# Reading side-chain swaps in a minibinder for a phage DNA replication protein

The target is a phage DNA replication protein, predicted to be a replicative helicase loader. The sequence shown may be one domain of it.

Target sequence: MLSNELRRLLFQGESGQKHDAEPLPCLSGDEVLAKAHVPTRYKSCTFDTFHAYSEEHKARKLACESYSKHFNVARYDGVSMVLGGPQKGKTHLATAMLFAVIASGSTGRLIRARRAIAAVVEYGEDALAELANPDLLVLDGLLSHPWDEAGRHAIFELIERRFEEVKPTVITTHLRKATFLRAVGDRIASRLRENGGKFVSFE

Starting minibinder, 77 residues: MRLKGLAAFFLRVMNYDAVKNSKAVDNEDVPLSEEDAEELRRLYEDFSSGGRSEEALERFEKKFIELFEKYERYRRQ

The target's site includes an N-terminal stretch (L2, L6, R7, L10, F11), a mostly helical surface from E55 to V79, and a strand from K198 to S201. The binder's second and third helices meet the N-terminal stretch, its first helix lies along the helical surface, and the loop after that helix pairs with the strand.

Nothing here is measured in a lab: structures and outcomes alike are computed. Each mutant is built on and compared with the current lead, initially the starting design.

## Mutant 1

What does E54Y+L57D do in the binder's third helix?

It is predicted to destabilize the complex. Binder E54 forms a salt bridge with target R7, while binder L57 rests against target R7 and F11. Neither replacement keeps a steady contact, so the loss of charge pairing, nonpolar packing or both probably explains the result.

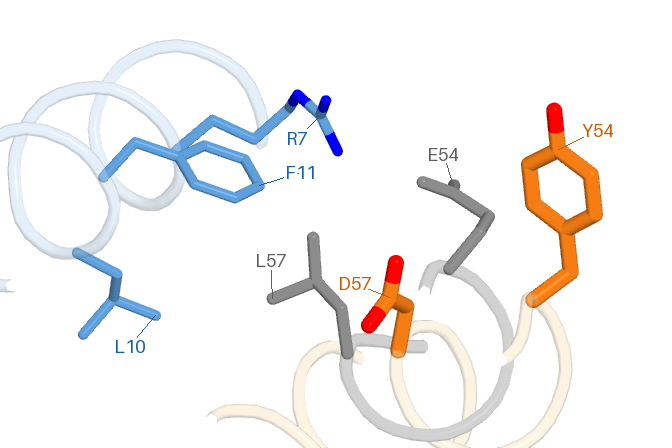
E54Y and L57D, with old side chains gray and new ones orange, beside target R7, L10 and F11 in blue. Each close-up shows one of several predicted models, with close polar atoms joined by dashes; the text goes by what most predictions agree on, which may be fewer bonds.

## Mutant 2

How does D29H+E61M fare?

It is predicted to destabilize the complex greatly, and no reliable pose emerges. The binder's loop residue D29 has no steady partner, but its third-helix E61 hydrogen-bonds to target S3 and pairs with target R7. Methionine cannot replace those bonds, making E61M the likelier cause.

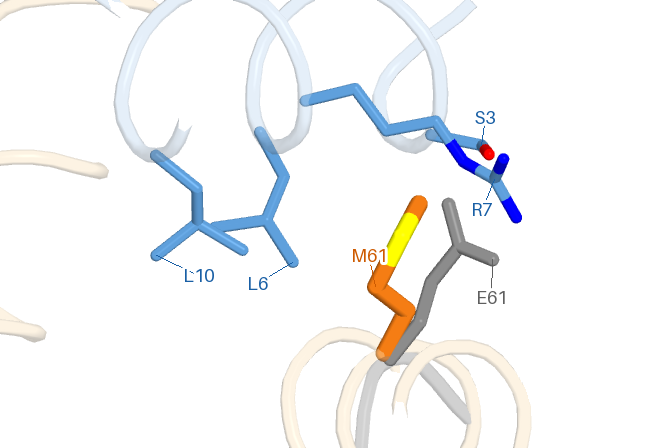
E61M laid onto the earlier pose, near target S3, L6, R7 and L10.

## Mutant 3

What follows from L11M+E61R?

Strong destabilization is predicted, with the binder's placement uncertain. In the current lead, first-helix L11 nestles against target V73, A74 and V79. Methionine may fit there differently, while arginine at binder position 61 would face target R7 with a like charge.

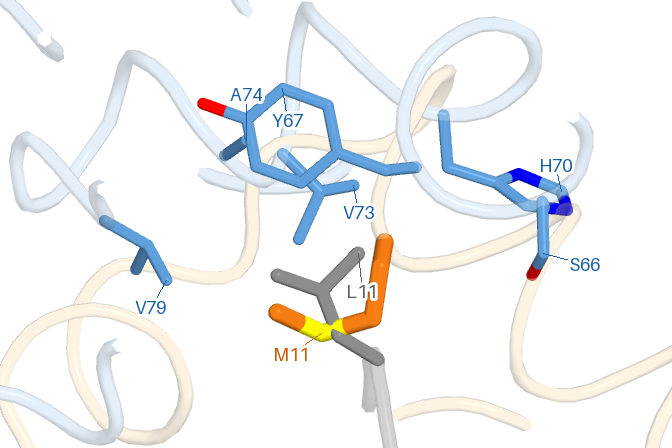
L11M superimposed on the earlier pose, among target Y67, H70, V73, A74 and V79.

## Mutant 4

How does the complex respond to R12I+F64L?

The pair is predicted to destabilize it. In the binder's first helix, R12 has no steady partner and I12 only grazes target K198. In its third helix, L64 still meets target L6, as F64 does. The smaller side chain may fill that space less well, but the contacts give no clear explanation.

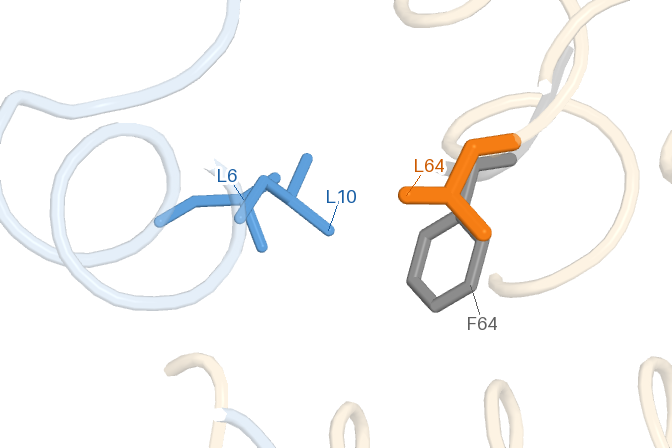
F64L beside target L6 and L10.

## Mutant 5

What is the effect of R12N+A24V?

It is predicted to stabilize the complex, and this mutant becomes the current lead. Binder N12 gains a hydrogen bond to target K198. In the binder's loop, V24 keeps alanine's backbone hydrogen bond with target S201 and adds packing against target E56, A59 and R60. Valine's extra methyl groups plausibly fill a shallow hollow, though either swap could supply the gain.

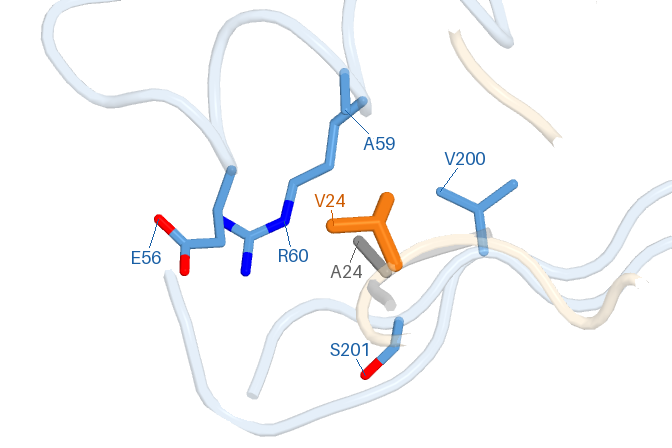
A24V with target E56, A59, R60 and S201.

## Mutant 6

What happens with A7Y+A18I in the binder's first helix?

These swaps are predicted to destabilize the complex greatly. Binder A7 sits against target V73 and D77; tyrosine reaches target Y67, A74 and V79 too, but the pose shifts. Binder I18 keeps target L62 and loses A63. The added bulk may push the helix out of place, since binder F10 and L11 both lose target V73.

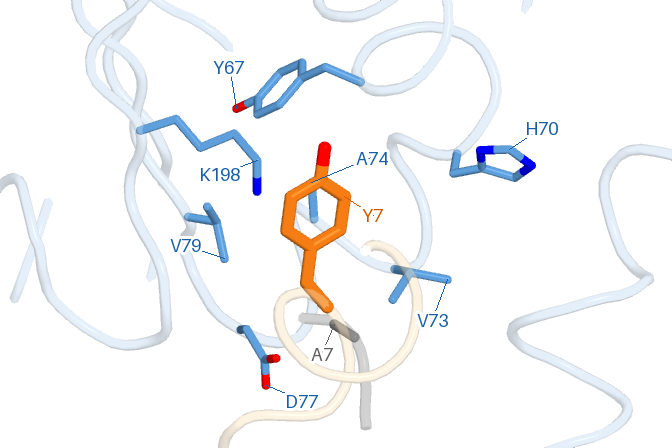
A7Y among target Y67, V73, A74, D77 and V79.

## Mutant 7

How does V24D+I65E compare with the current lead?

The prediction is a destabilized complex. Binder D24 gains a salt bridge to target R60, but loses valine's contact with target A59 and sits near the negative target E56. Third-helix E65 retains isoleucine's contacts with target L2 and S3 and adds a hydrogen bond. Repulsion and the cost of burying charges may outweigh the new bonds.

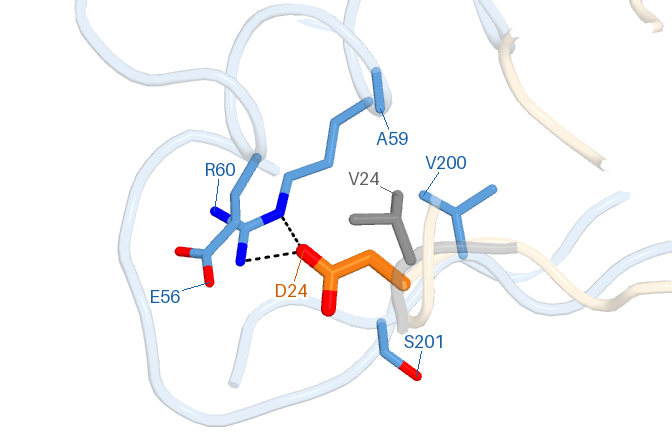
V24D near target E56, A59, R60 and S201.

## Mutant 8

What does L6Q+N15M do in the binder's first helix?

It is predicted to stabilize the complex, and both swaps are carried forward. Binder N15 touches target A63 and S66; the longer, flexible methionine also reaches target Y67 and K198, plausibly burying more nonpolar surface. Binder Q6 trades leucine's contacts with target L2 and E5 for target L6. Nearby, the backbone at binder G5 and A7 gains hydrogen bonds to target D77. The swaps' contributions cannot be separated.

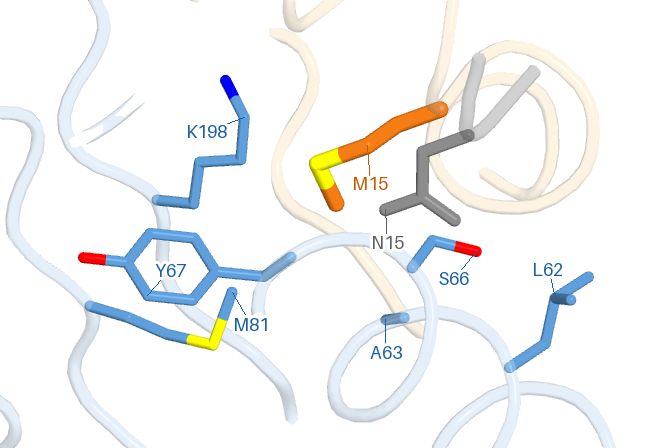
N15M with target A63, S66, Y67, M81 and K198.

## Mutant 9

What comes of V25I+E61K?

This mutant is predicted to destabilize the complex. The binder's loop position 25 only brushes the target with either side chain. Binder K61 still touches target L2, but replaces the salt bridge to target R7 with neighboring positive charges. Loss of that bridge is a plausible common cause for all three mutants at position 61.

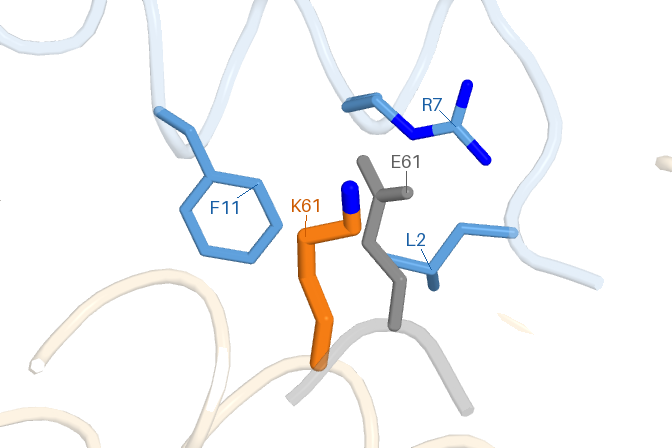
E61K beside target L2, R7 and F11.

## Mutant 10

How does V24R+F60W turn out?

It is predicted to destabilize the complex severely, leaving no dependable pose to inspect. In the current lead, binder V24 lies against target R60, and third-helix F60 against target L2, L10 and F11. Arginine could bring repulsion, and either larger side chain could crowd its site.

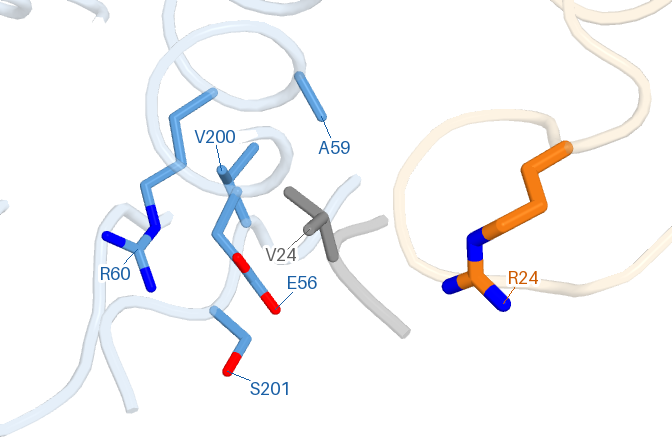
V24R laid onto the earlier pose, near target E56, A59, R60 and S201.

## Mutant 11

What do the loop swaps G5N+D26I do?

They are predicted to destabilize the complex. Binder N5 loses glycine's backbone hydrogen bond to target D77, and binder A7 and A8 lose theirs too. Binder I26 keeps the backbone pairing with target F199 but cannot form aspartate's salt bridge to target K177. Either polar loss could matter.

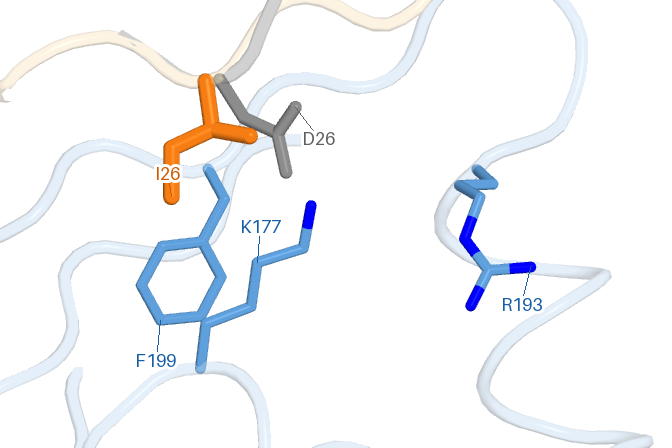
D26I with target K177, R193 and F199.

## Mutant 12

What is the result of N12Y+V24A?

A large destabilization is predicted. Binder Y12 loses asparagine's hydrogen bond to target K198. Binder A24 keeps target R60 and the backbone bond to S201, but no longer reaches target E56 or A59. This undoes contacts gained in mutant 5, supporting their joint value without showing which matters more.

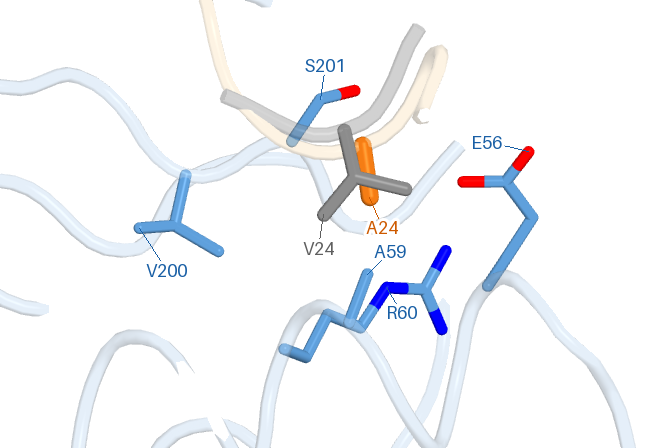
V24A beside target E56, A59, R60 and S201.

## Mutant 13

How does the binder's first helix take M15D+D17K?

The pair is predicted to destabilize the complex. Binder D15 forms a salt bridge with target K198 but gives up methionine's packing against target A63, S66 and Y67. Binder K17 loses only a glancing contact with target L62. The new charge pair seems a poor trade for the lost packing.

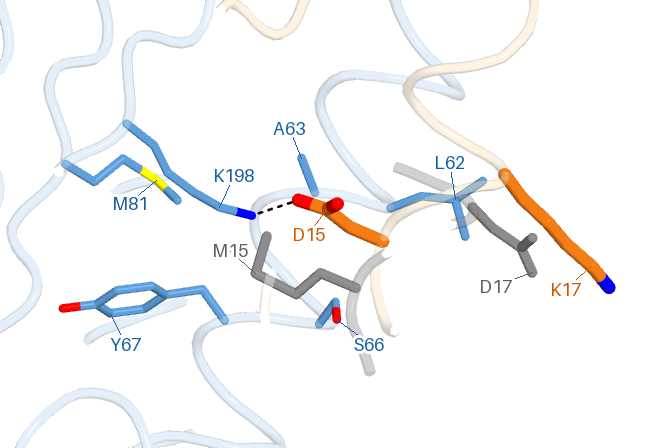
M15D and D17K near target L62, A63, S66, Y67 and K198.

## Mutant 14

What follows from G5H+V24L in the binder's loops?

The swaps are predicted to destabilize the complex strongly. Binder H5 loses the backbone bond to target D77. Binder L24 keeps target E56 and S201 but, despite being larger than valine, loses target A59 and R60. Shape may count for more than size at position 24, while glycine may permit a backbone bend that other residues resist.

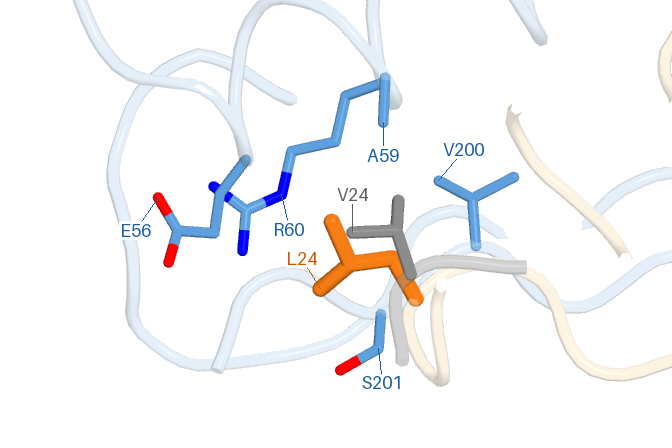
V24L with target E56, A59, R60 and S201.

## Mutant 15

How does G5N+L11S fare?

It is predicted to destabilize the complex greatly. Binder N5 only skims target D77 and N195, and the backbone bonds to D77 disappear. Binder L11 rests against target A74 and V79, whereas small, polar serine scarcely reaches target V73 and A74. An underfilled nonpolar patch probably adds to the disruption around target D77.

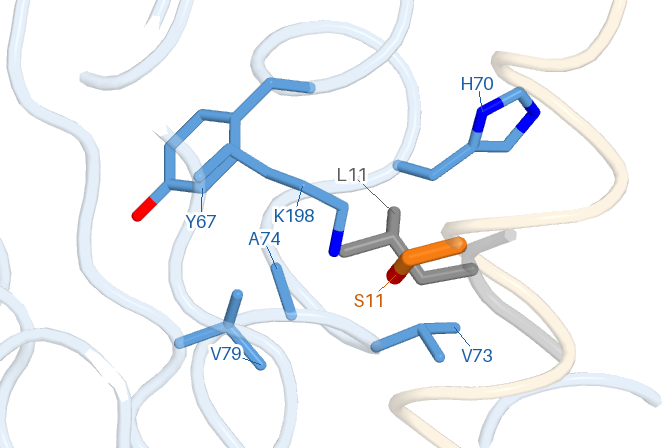
L11S among target Y67, V73, A74 and V79.

## Mutant 16

What is the effect of L3E+V19A?

It is predicted to stabilize the complex, and the mutant becomes the current lead. In the binder's opening loop, L3 has no steady contact and E3 just brushes target S3. First-helix position 19 exchanges target K198 for A59. Binder F10 regains target H70, and the backbone of binder M14 bonds to target S66, though some other contacts vanish. Alanine may let the helix settle differently, but the contacts do not establish the cause.

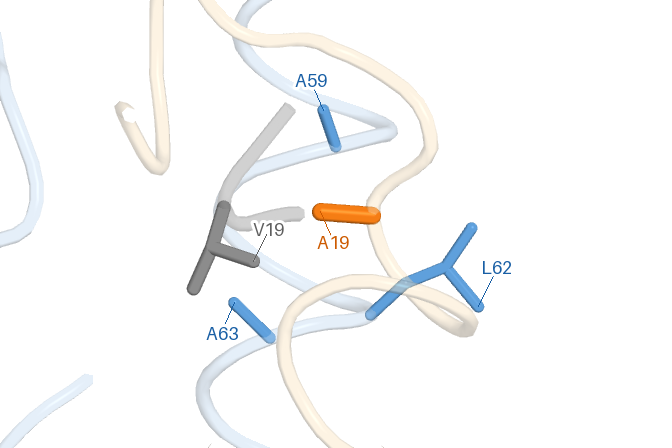
V19A, with the old binder laid onto the new pose, beside target A59, L62 and A63.

## What this target wants from a binder

The best design overall is mutant 16, carrying L3E+L6Q+R12N+N15M+V19A+A24V. Its interface is confidently modelled, and its complex is predicted to be far more stable than the starting one.

Final sequence: MREKGQAAFFLNVMMYDAAKNSKVVDNEDVPLSEEDAEELRRLYEDFSSGGRSEEALERFEKKFIELFEKYERYRRQ

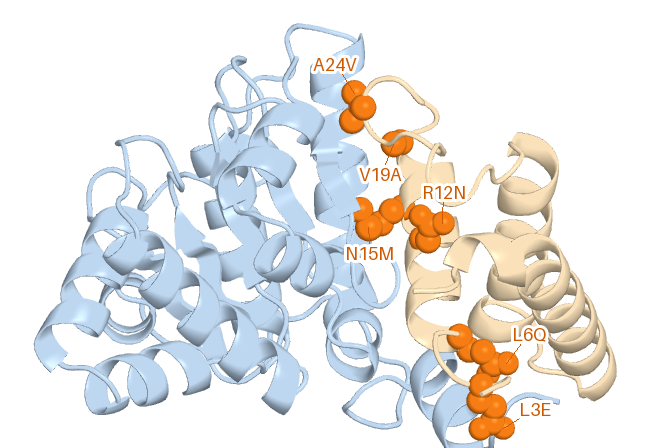
The final complex, with the target pale blue, the binder pale orange and side chains that differ from the start as orange spheres.

Because every mutant carries two swaps, preferences at single positions remain inferences.

Along the binder's first helix, the predictions favor nonpolar L11 and M15 around target Y67, and N12 as a hydrogen-bond partner for target K198. They favor small residues at binder positions 7, 18 and 19, and glycine at 5, where the chain approaches target D77.

In the following loop, they favor compact, branched V24 against target E56, A59 and R60, with its backbone bonded to target S201, and acidic D26 opposite target K177.

On the third helix, they favor acidic E61 facing target R7, with nonpolar L57, F60, F64 and I65 covering target L2, L10 and F11.

They disfavor removing or reversing the charge at binder position 61, placing short polar residues at 11, 15 or 57, replacing valine at 24, and adding bulk where the binder already sits close to the target.